# Redesigning a nanobody against the molybdopterin synthase sulfur carrier subunit

The target was a bacterial molybdopterin synthase sulfur carrier subunit.

Target sequence: MKITVRLFASYREIVGQTRLDVEVPEGATAGDLLRMFVERYPRLGDLAGGTLLAVNRDYAGAETQLRESDEVAFVPPVSGGAGG

Starting nanobody, numbered sequentially rather than by an antibody scheme: EVQLVESGGGVVQPGGSLRLSCAASGFTFRLYDMYWYRQAAGIERELIASITSSGKINYVDSVKGRFTISRDNSENTMYLQMNSLRAEDTGLYYCARRDAIIFDTDGEPLPEIWYWGQGTLVTVSS

All structures and binding effects here are model predictions, so experiments might show something different.

## 1. F103M+P111D+I113D

For the F103M+P111D+I113D variant, predicted affinity fell relative to the starting design. The replacements removed an aromatic ring from the binder's CDR3 loop and made two hydrophobic positions acidic. Neither design could be placed reliably on the target, so no contacts explained the loss.

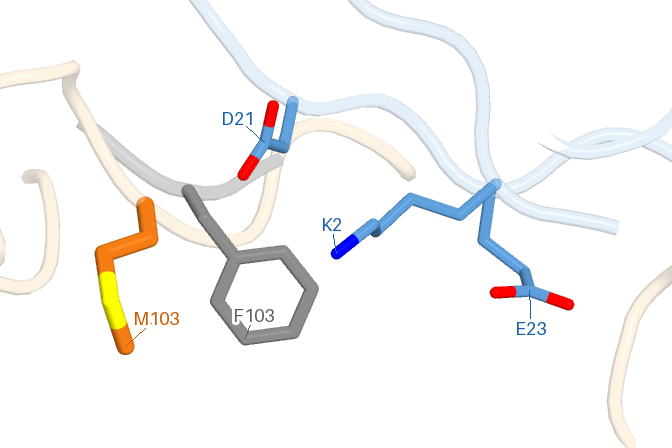
F103M near target Lys2, Asp21 and Glu23, with the old side chain gray, the new one orange and target residues blue. Each close-up shows one of several predicted models, with close polar atoms joined by dashes; the discussion ignores those that don't recur across predictions.

## 2. L31N+S53L

According to the model, L31N+S53L likely diminished binding. A leucine in CDR1 became polar, while a serine in CDR2 became larger and hydrophobic. Without a dependable binding geometry, the cause remained open.

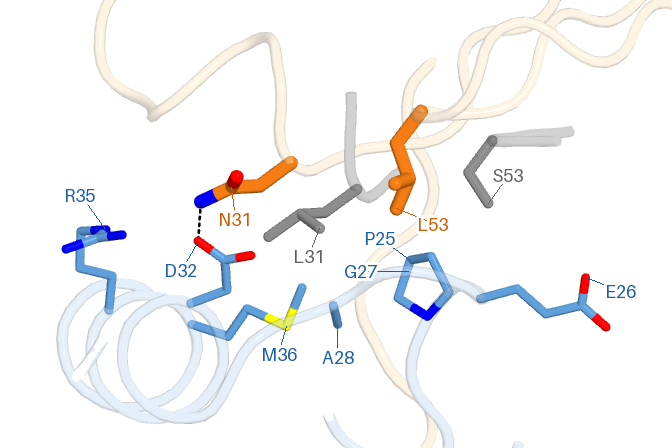
L31N+S53L near target Pro25, Ala28, Asp32 and Met36.

## 3. L31K+I102H

L31K+I102H was evaluated against the starting design, and the prediction was unfavorable. Both replacements traded hydrophobic loop residues for polar ones, but the complex was too uncertain to interpret.

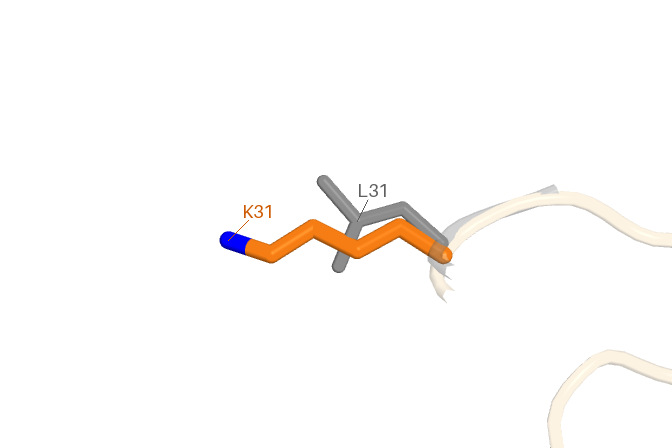
L31K, with the old binder laid onto the new pose and no target residue close enough to draw.

## 4. Y32H+I102L+I113W

With Y32H+I102L+I113W, the nanobody was expected to bind worse. CDR1 received a smaller ring, and CDR3 a differently branched side chain and a bulky tryptophan. Again, no trustworthy contacts emerged.

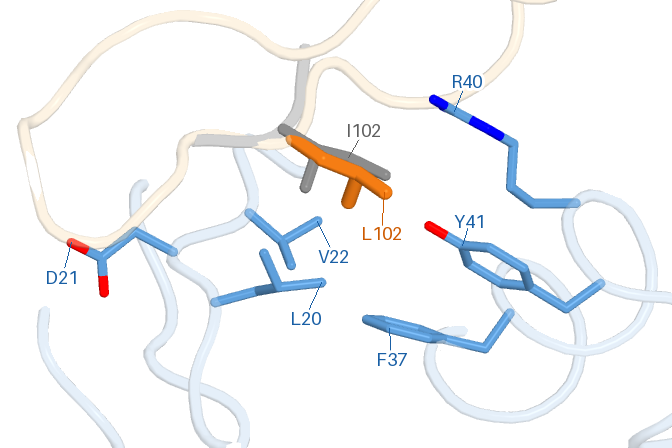
I102L among target Leu20, Val22, Phe37, Arg40 and Tyr41.

## 5. S54A+N58Y+L110E

S54A+N58Y+L110E was predicted to be a setback. It made CDR2 less polar and added an acid to CDR3, without settling where the nanobody sat. The starting sequence remained the best design so far.

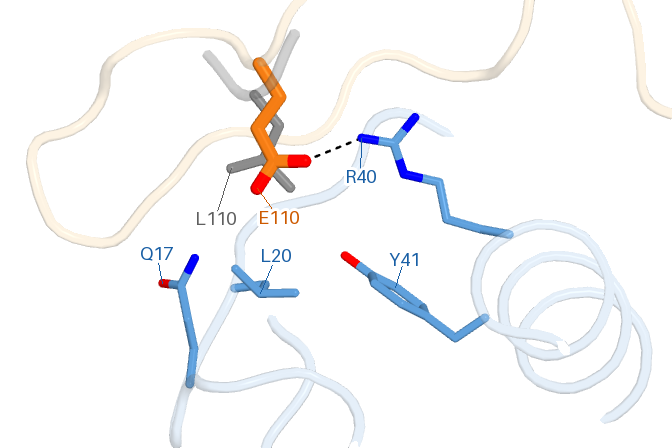
L110E near target Gln17, Leu20, Arg40 and Tyr41.

## 6. G26K+I101N

For the G26K+I101N variant, predicted affinity rose sharply, and a well-defined complex appeared. In the binder's CDR3, Asn101 lay against target Glu23, hydrogen bonding to it both backbone to backbone and through a side chain. Binder Lys26, in CDR1, only grazed target Glu39.

Asparagine's amide suits an acidic neighbor and may have helped CDR3 pair with this target strand, although neither replacement was tested alone. Both were carried forward.

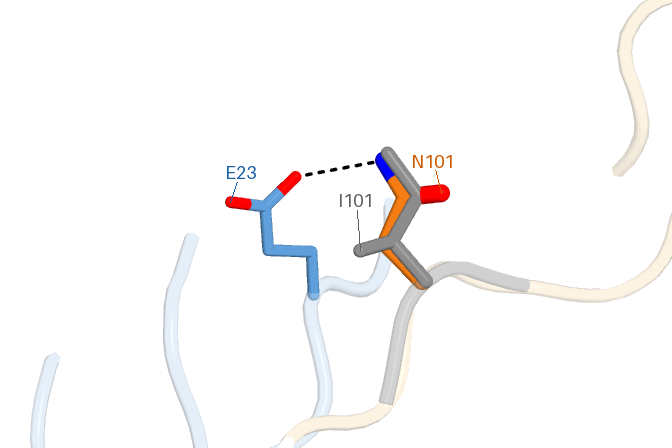
I101N beside target Glu23.

## 7. S53A+E108R+E112Q

The model indicated that S53A+E108R+E112Q likely enhanced binding. Binder Ala53 rested against target Pro25, as serine had, while CDR3 positions 108 and 112 made no lasting contact before or after.

Elsewhere, binder Thr28 gained hydrogen bonding to target Glu39, and binder Arg30 approached the like-charged target Arg35. The binder lost packing from Leu31 to target Ala28 and from Tyr32 to target Met36, along with Arg97's salt bridge to target Glu39.

These mixed shifts did not explain the gain, though shedding negative charge may have helped near the target's acidic residues. All three replacements were kept.

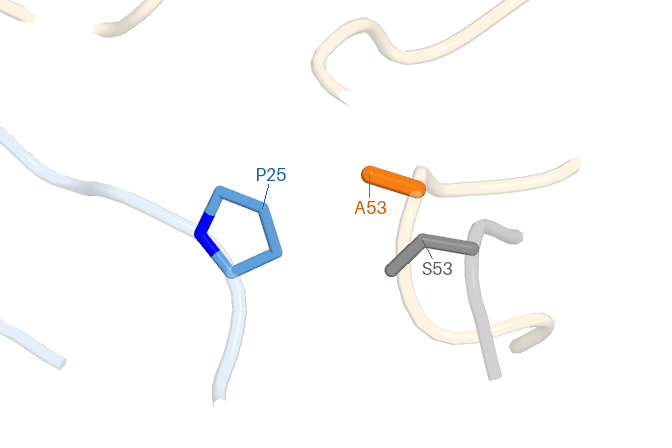
S53A beside target Pro25.

## 8. F27D

F27D was assessed for its effect on binding, and the prediction was strongly favorable. In the binder's CDR1, Phe27 had only brushed target Glu39, whereas Asp27 formed a salt bridge with Arg35 on the target's helix. Binder Thr28 gained packing against target Arg35 and Glu39 while losing its backbone hydrogen bond to the latter, and binder Val2 settled against the same glutamate.

The likely benefit was turning an underused hydrophobic ring into a complementary charge. This variant became the best design so far.

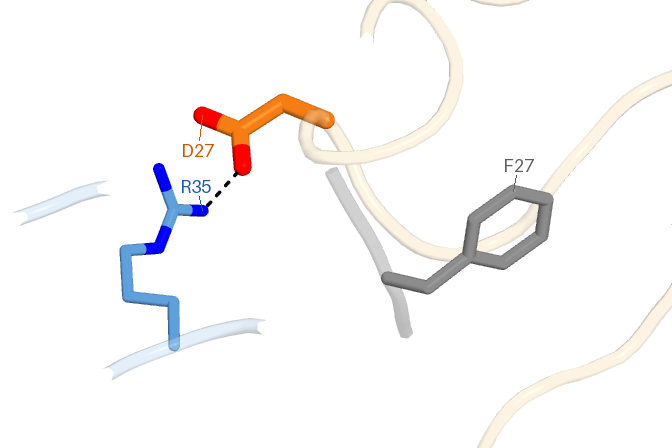
F27D beside target Arg35, with the old binder laid onto the new pose.

## 9. K26G+L110E

With K26G+L110E, the nanobody was expected to bind far worse. Restoring glycine at binder position 26 removed a glancing contact with target Glu39. Binder Leu110 had packed against target Leu20, but glutamate only skimmed target Gln17, Leu20 and Arg40. Binder Tyr32 also lost its hydrogen bond to target Glu39.

Putting a charge at a hydrophobic contact was plausibly costly, and L110E had also featured in the unfavorable variant 5. However, glycine's flexibility could have contributed too.

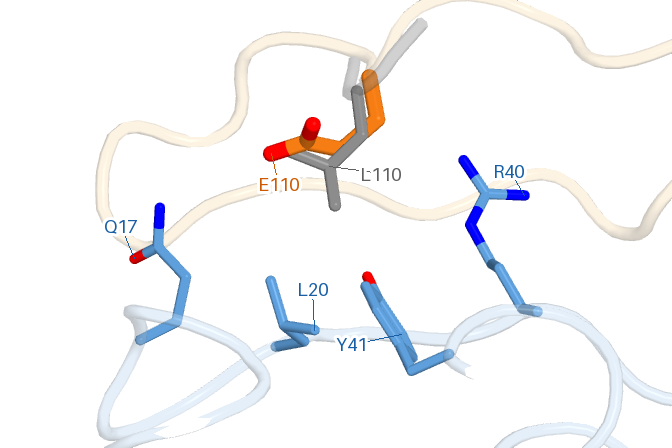
L110E with target Gln17, Leu20, Arg40 and Tyr41.

## 10. A53W+F103E+Y115I

A53W+F103E+Y115I was likely a wash, by the model's estimate. Binder Trp53 kept the contact with target Pro25 and reached target Glu26. Binder Glu103 lost phenylalanine's packing against target Asp21 and Glu23 and brought a like charge near that aspartate, yet retained the backbone hydrogen bond to it. Target Glu39 lost a faint contact with binder position 115 and its hydrogen bond with binder Tyr32.

Gains and losses may have canceled, or these side chains mattered little. The replacements were not kept.

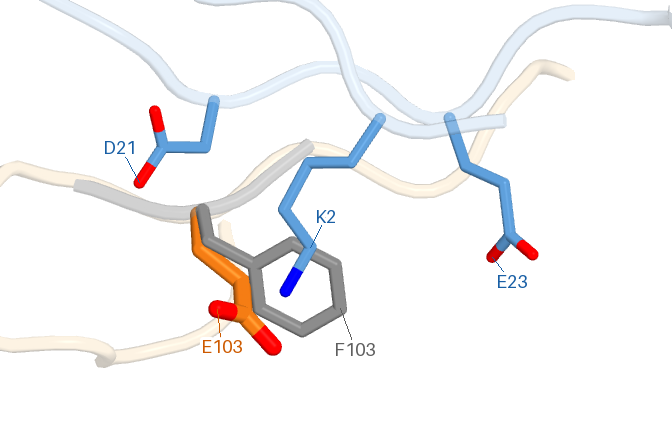
F103E near target Lys2, Asp21 and Glu23.

## 11. L31Y

For the L31Y variant, predicted affinity dropped steeply. Binder Leu31 had nestled among target Pro25, Asp32 and Met36. Tyrosine lost the methionine contact, although it reached target Ala28 and hydrogen bonded to target Asp32. Binder Lys26 also packed more closely against target Glu39.

Leucine's hydrophobic fit was apparently worth more than these added contacts.

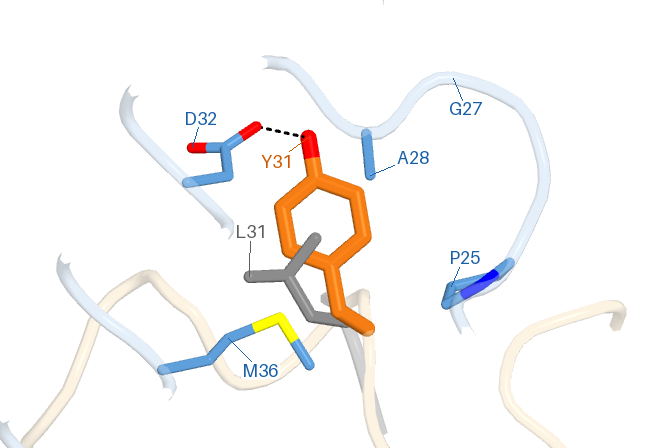
L31Y among target Pro25, Ala28, Asp32 and Met36.

## 12. F103Y

According to the model, F103Y likely had little effect on binding. Binder Tyr103 preserved the backbone hydrogen bond to target Asp21 and the packing against target Asp21 and Glu23, and added a hydrogen bond to that glutamate. Such a bond may only repay the cost of displacing water. Phenylalanine stayed.

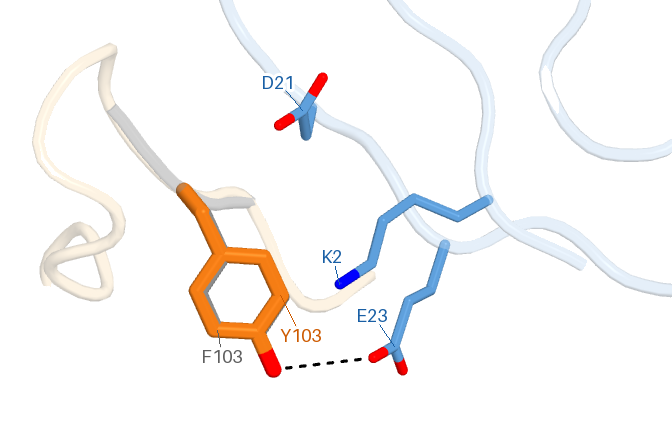
F103Y near target Lys2, Asp21 and Glu23.

## 13. L31K+A53M+F103R

L31K+A53M+F103R was evaluated, and the prediction was strongly unfavorable. The original side chains had packed against target Asp21, Glu23, Pro25, Asp32 and Met36, but the variant could no longer be placed reliably. A charge in binder Leu31's largely hydrophobic site was one possible cause, inseparable here from the other replacements.

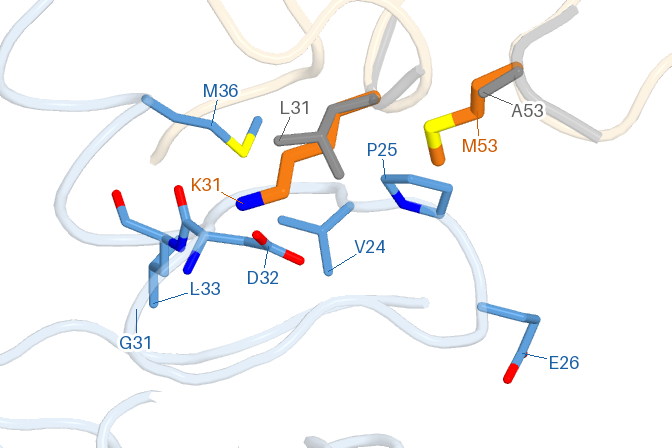
L31K and A53M near target Pro25, Asp32 and Met36, with the variant laid onto the earlier design's pose.

## 14. N101R+T105H

With N101R+T105H, the nanobody was expected to bind about equally well. Binder Arg101 kept the packing and backbone hydrogen bond with target Glu23, replacing asparagine's other hydrogen bond with a salt bridge. Binder Thr105 had leaned on target Arg19, whereas histidine only grazed it and target Gln17.

The salt bridge may have added little, or been offset by looser packing. Neither replacement was kept.

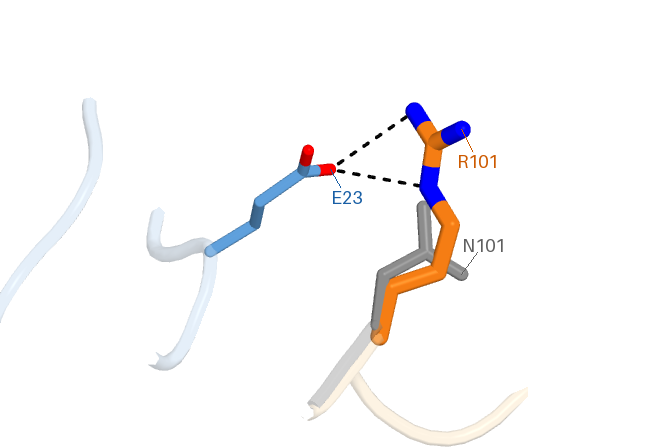
N101R beside target Glu23.

## 15. L31M+R97N+D104L

L31M+R97N+D104L was predicted to be a major setback, and no reliable complex remained. Beforehand, binder Leu31 had filled its packing site, binder Arg97 had formed a salt bridge with target Glu39, and binder Asp104 had lightly touched target Gln17, Arg19 and Leu20. The first two looked like the costlier losses, but this variant could not separate them.

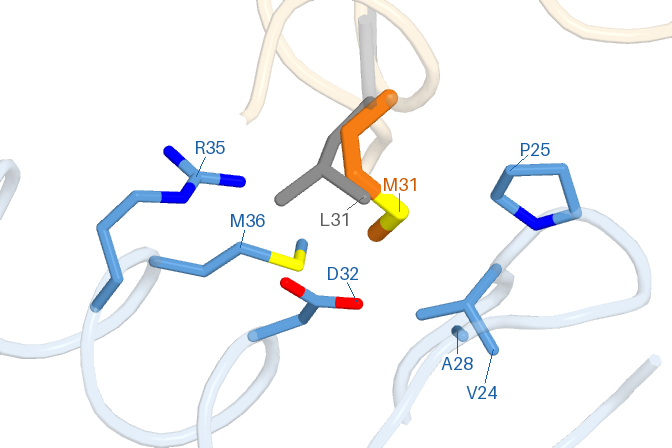
L31M among target Pro25, Ala28, Asp32 and Met36.

## 16. R97H

For the R97H variant, predicted affinity fell sharply. At the base of the binder's CDR3, arginine's salt bridge to target Glu39 disappeared, and histidine found no stable partner. New packing by binder Leu31, Tyr32 and Leu110 against target Ala28, Glu39 and Arg40, respectively, did not compensate.

Shorter and mostly neutral, histidine probably lacked both the reach and the charge for this site.

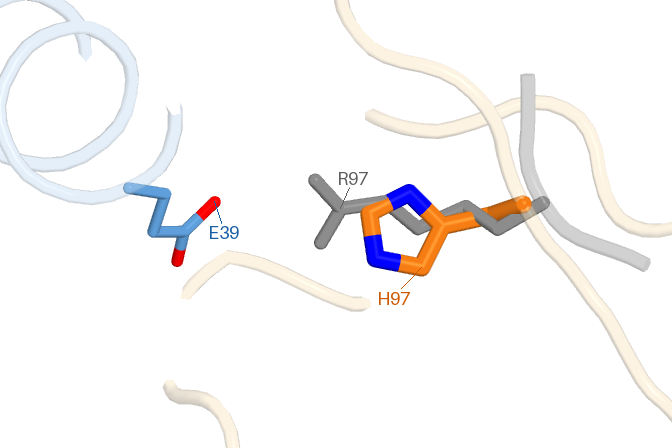
R97H near target Glu39.

## 17. Y32H

The model suggested that Y32H likely diminished binding. In the binder's CDR1, His32 still packed against target Met36 but lost tyrosine's hydrogen bond to target Glu39, presumably because the smaller ring could not reach. Tyrosine was retained.

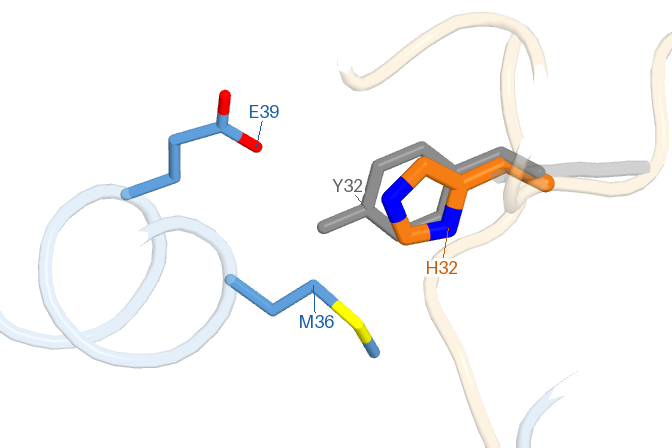
Y32H near target Met36 and Glu39.

## The overall best design

Variant 8, carrying G26K+F27D+S53A+I101N+E108R+E112Q, was best overall. It had a confidently modelled interface and was predicted to bind far better than the start.

Final sequence: EVQLVESGGGVVQPGGSLRLSCAASKDTFRLYDMYWYRQAAGIERELIASITASGKINYVDSVKGRFTISRDNSENTMYLQMNSLRAEDTGLYYCARRDANIFDTDGRPLPQIWYWGQGTLVTVSS

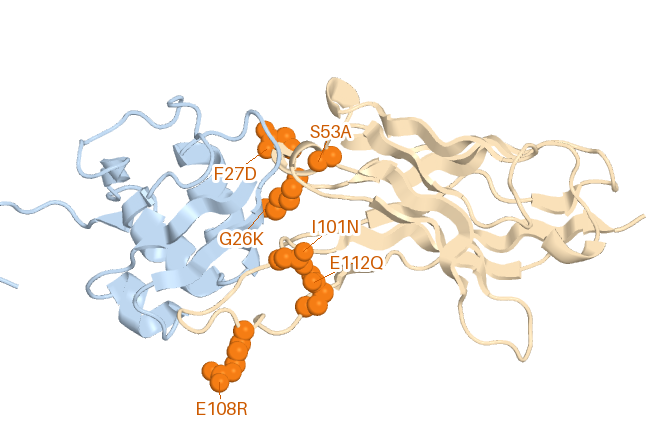
The final complex, with the target pale blue, the binder pale orange and side chains that differ from the start as orange spheres.

## What this target wants from a binder

Along the target's helix, the predictions favored complementary charges: binder Asp27 for target Arg35, and the long, positive binder Arg97 for target Glu39. Binder Thr28 and Tyr32 hydrogen bonded to that glutamate, and binder Arg30 paired with target Asp32. A compact hydrophobic leucine suited binder position 31, against target Pro25 and Met36.

Along the target's strand, binder positions 101 and 103 made backbone hydrogen bonds to target Glu23 and Asp21, and tolerated several side chains. Hydrophobic binder residues supplied further packing: Ile102 and Leu110 against target Leu20, and Ile113 against target Arg40.

The predictions argued against enlarging binder Leu31 to tyrosine or shortening binder Arg97 or Tyr32 to histidine. Charges at binder positions 31 and 110 also looked worth avoiding, although that evidence came only from combined replacements.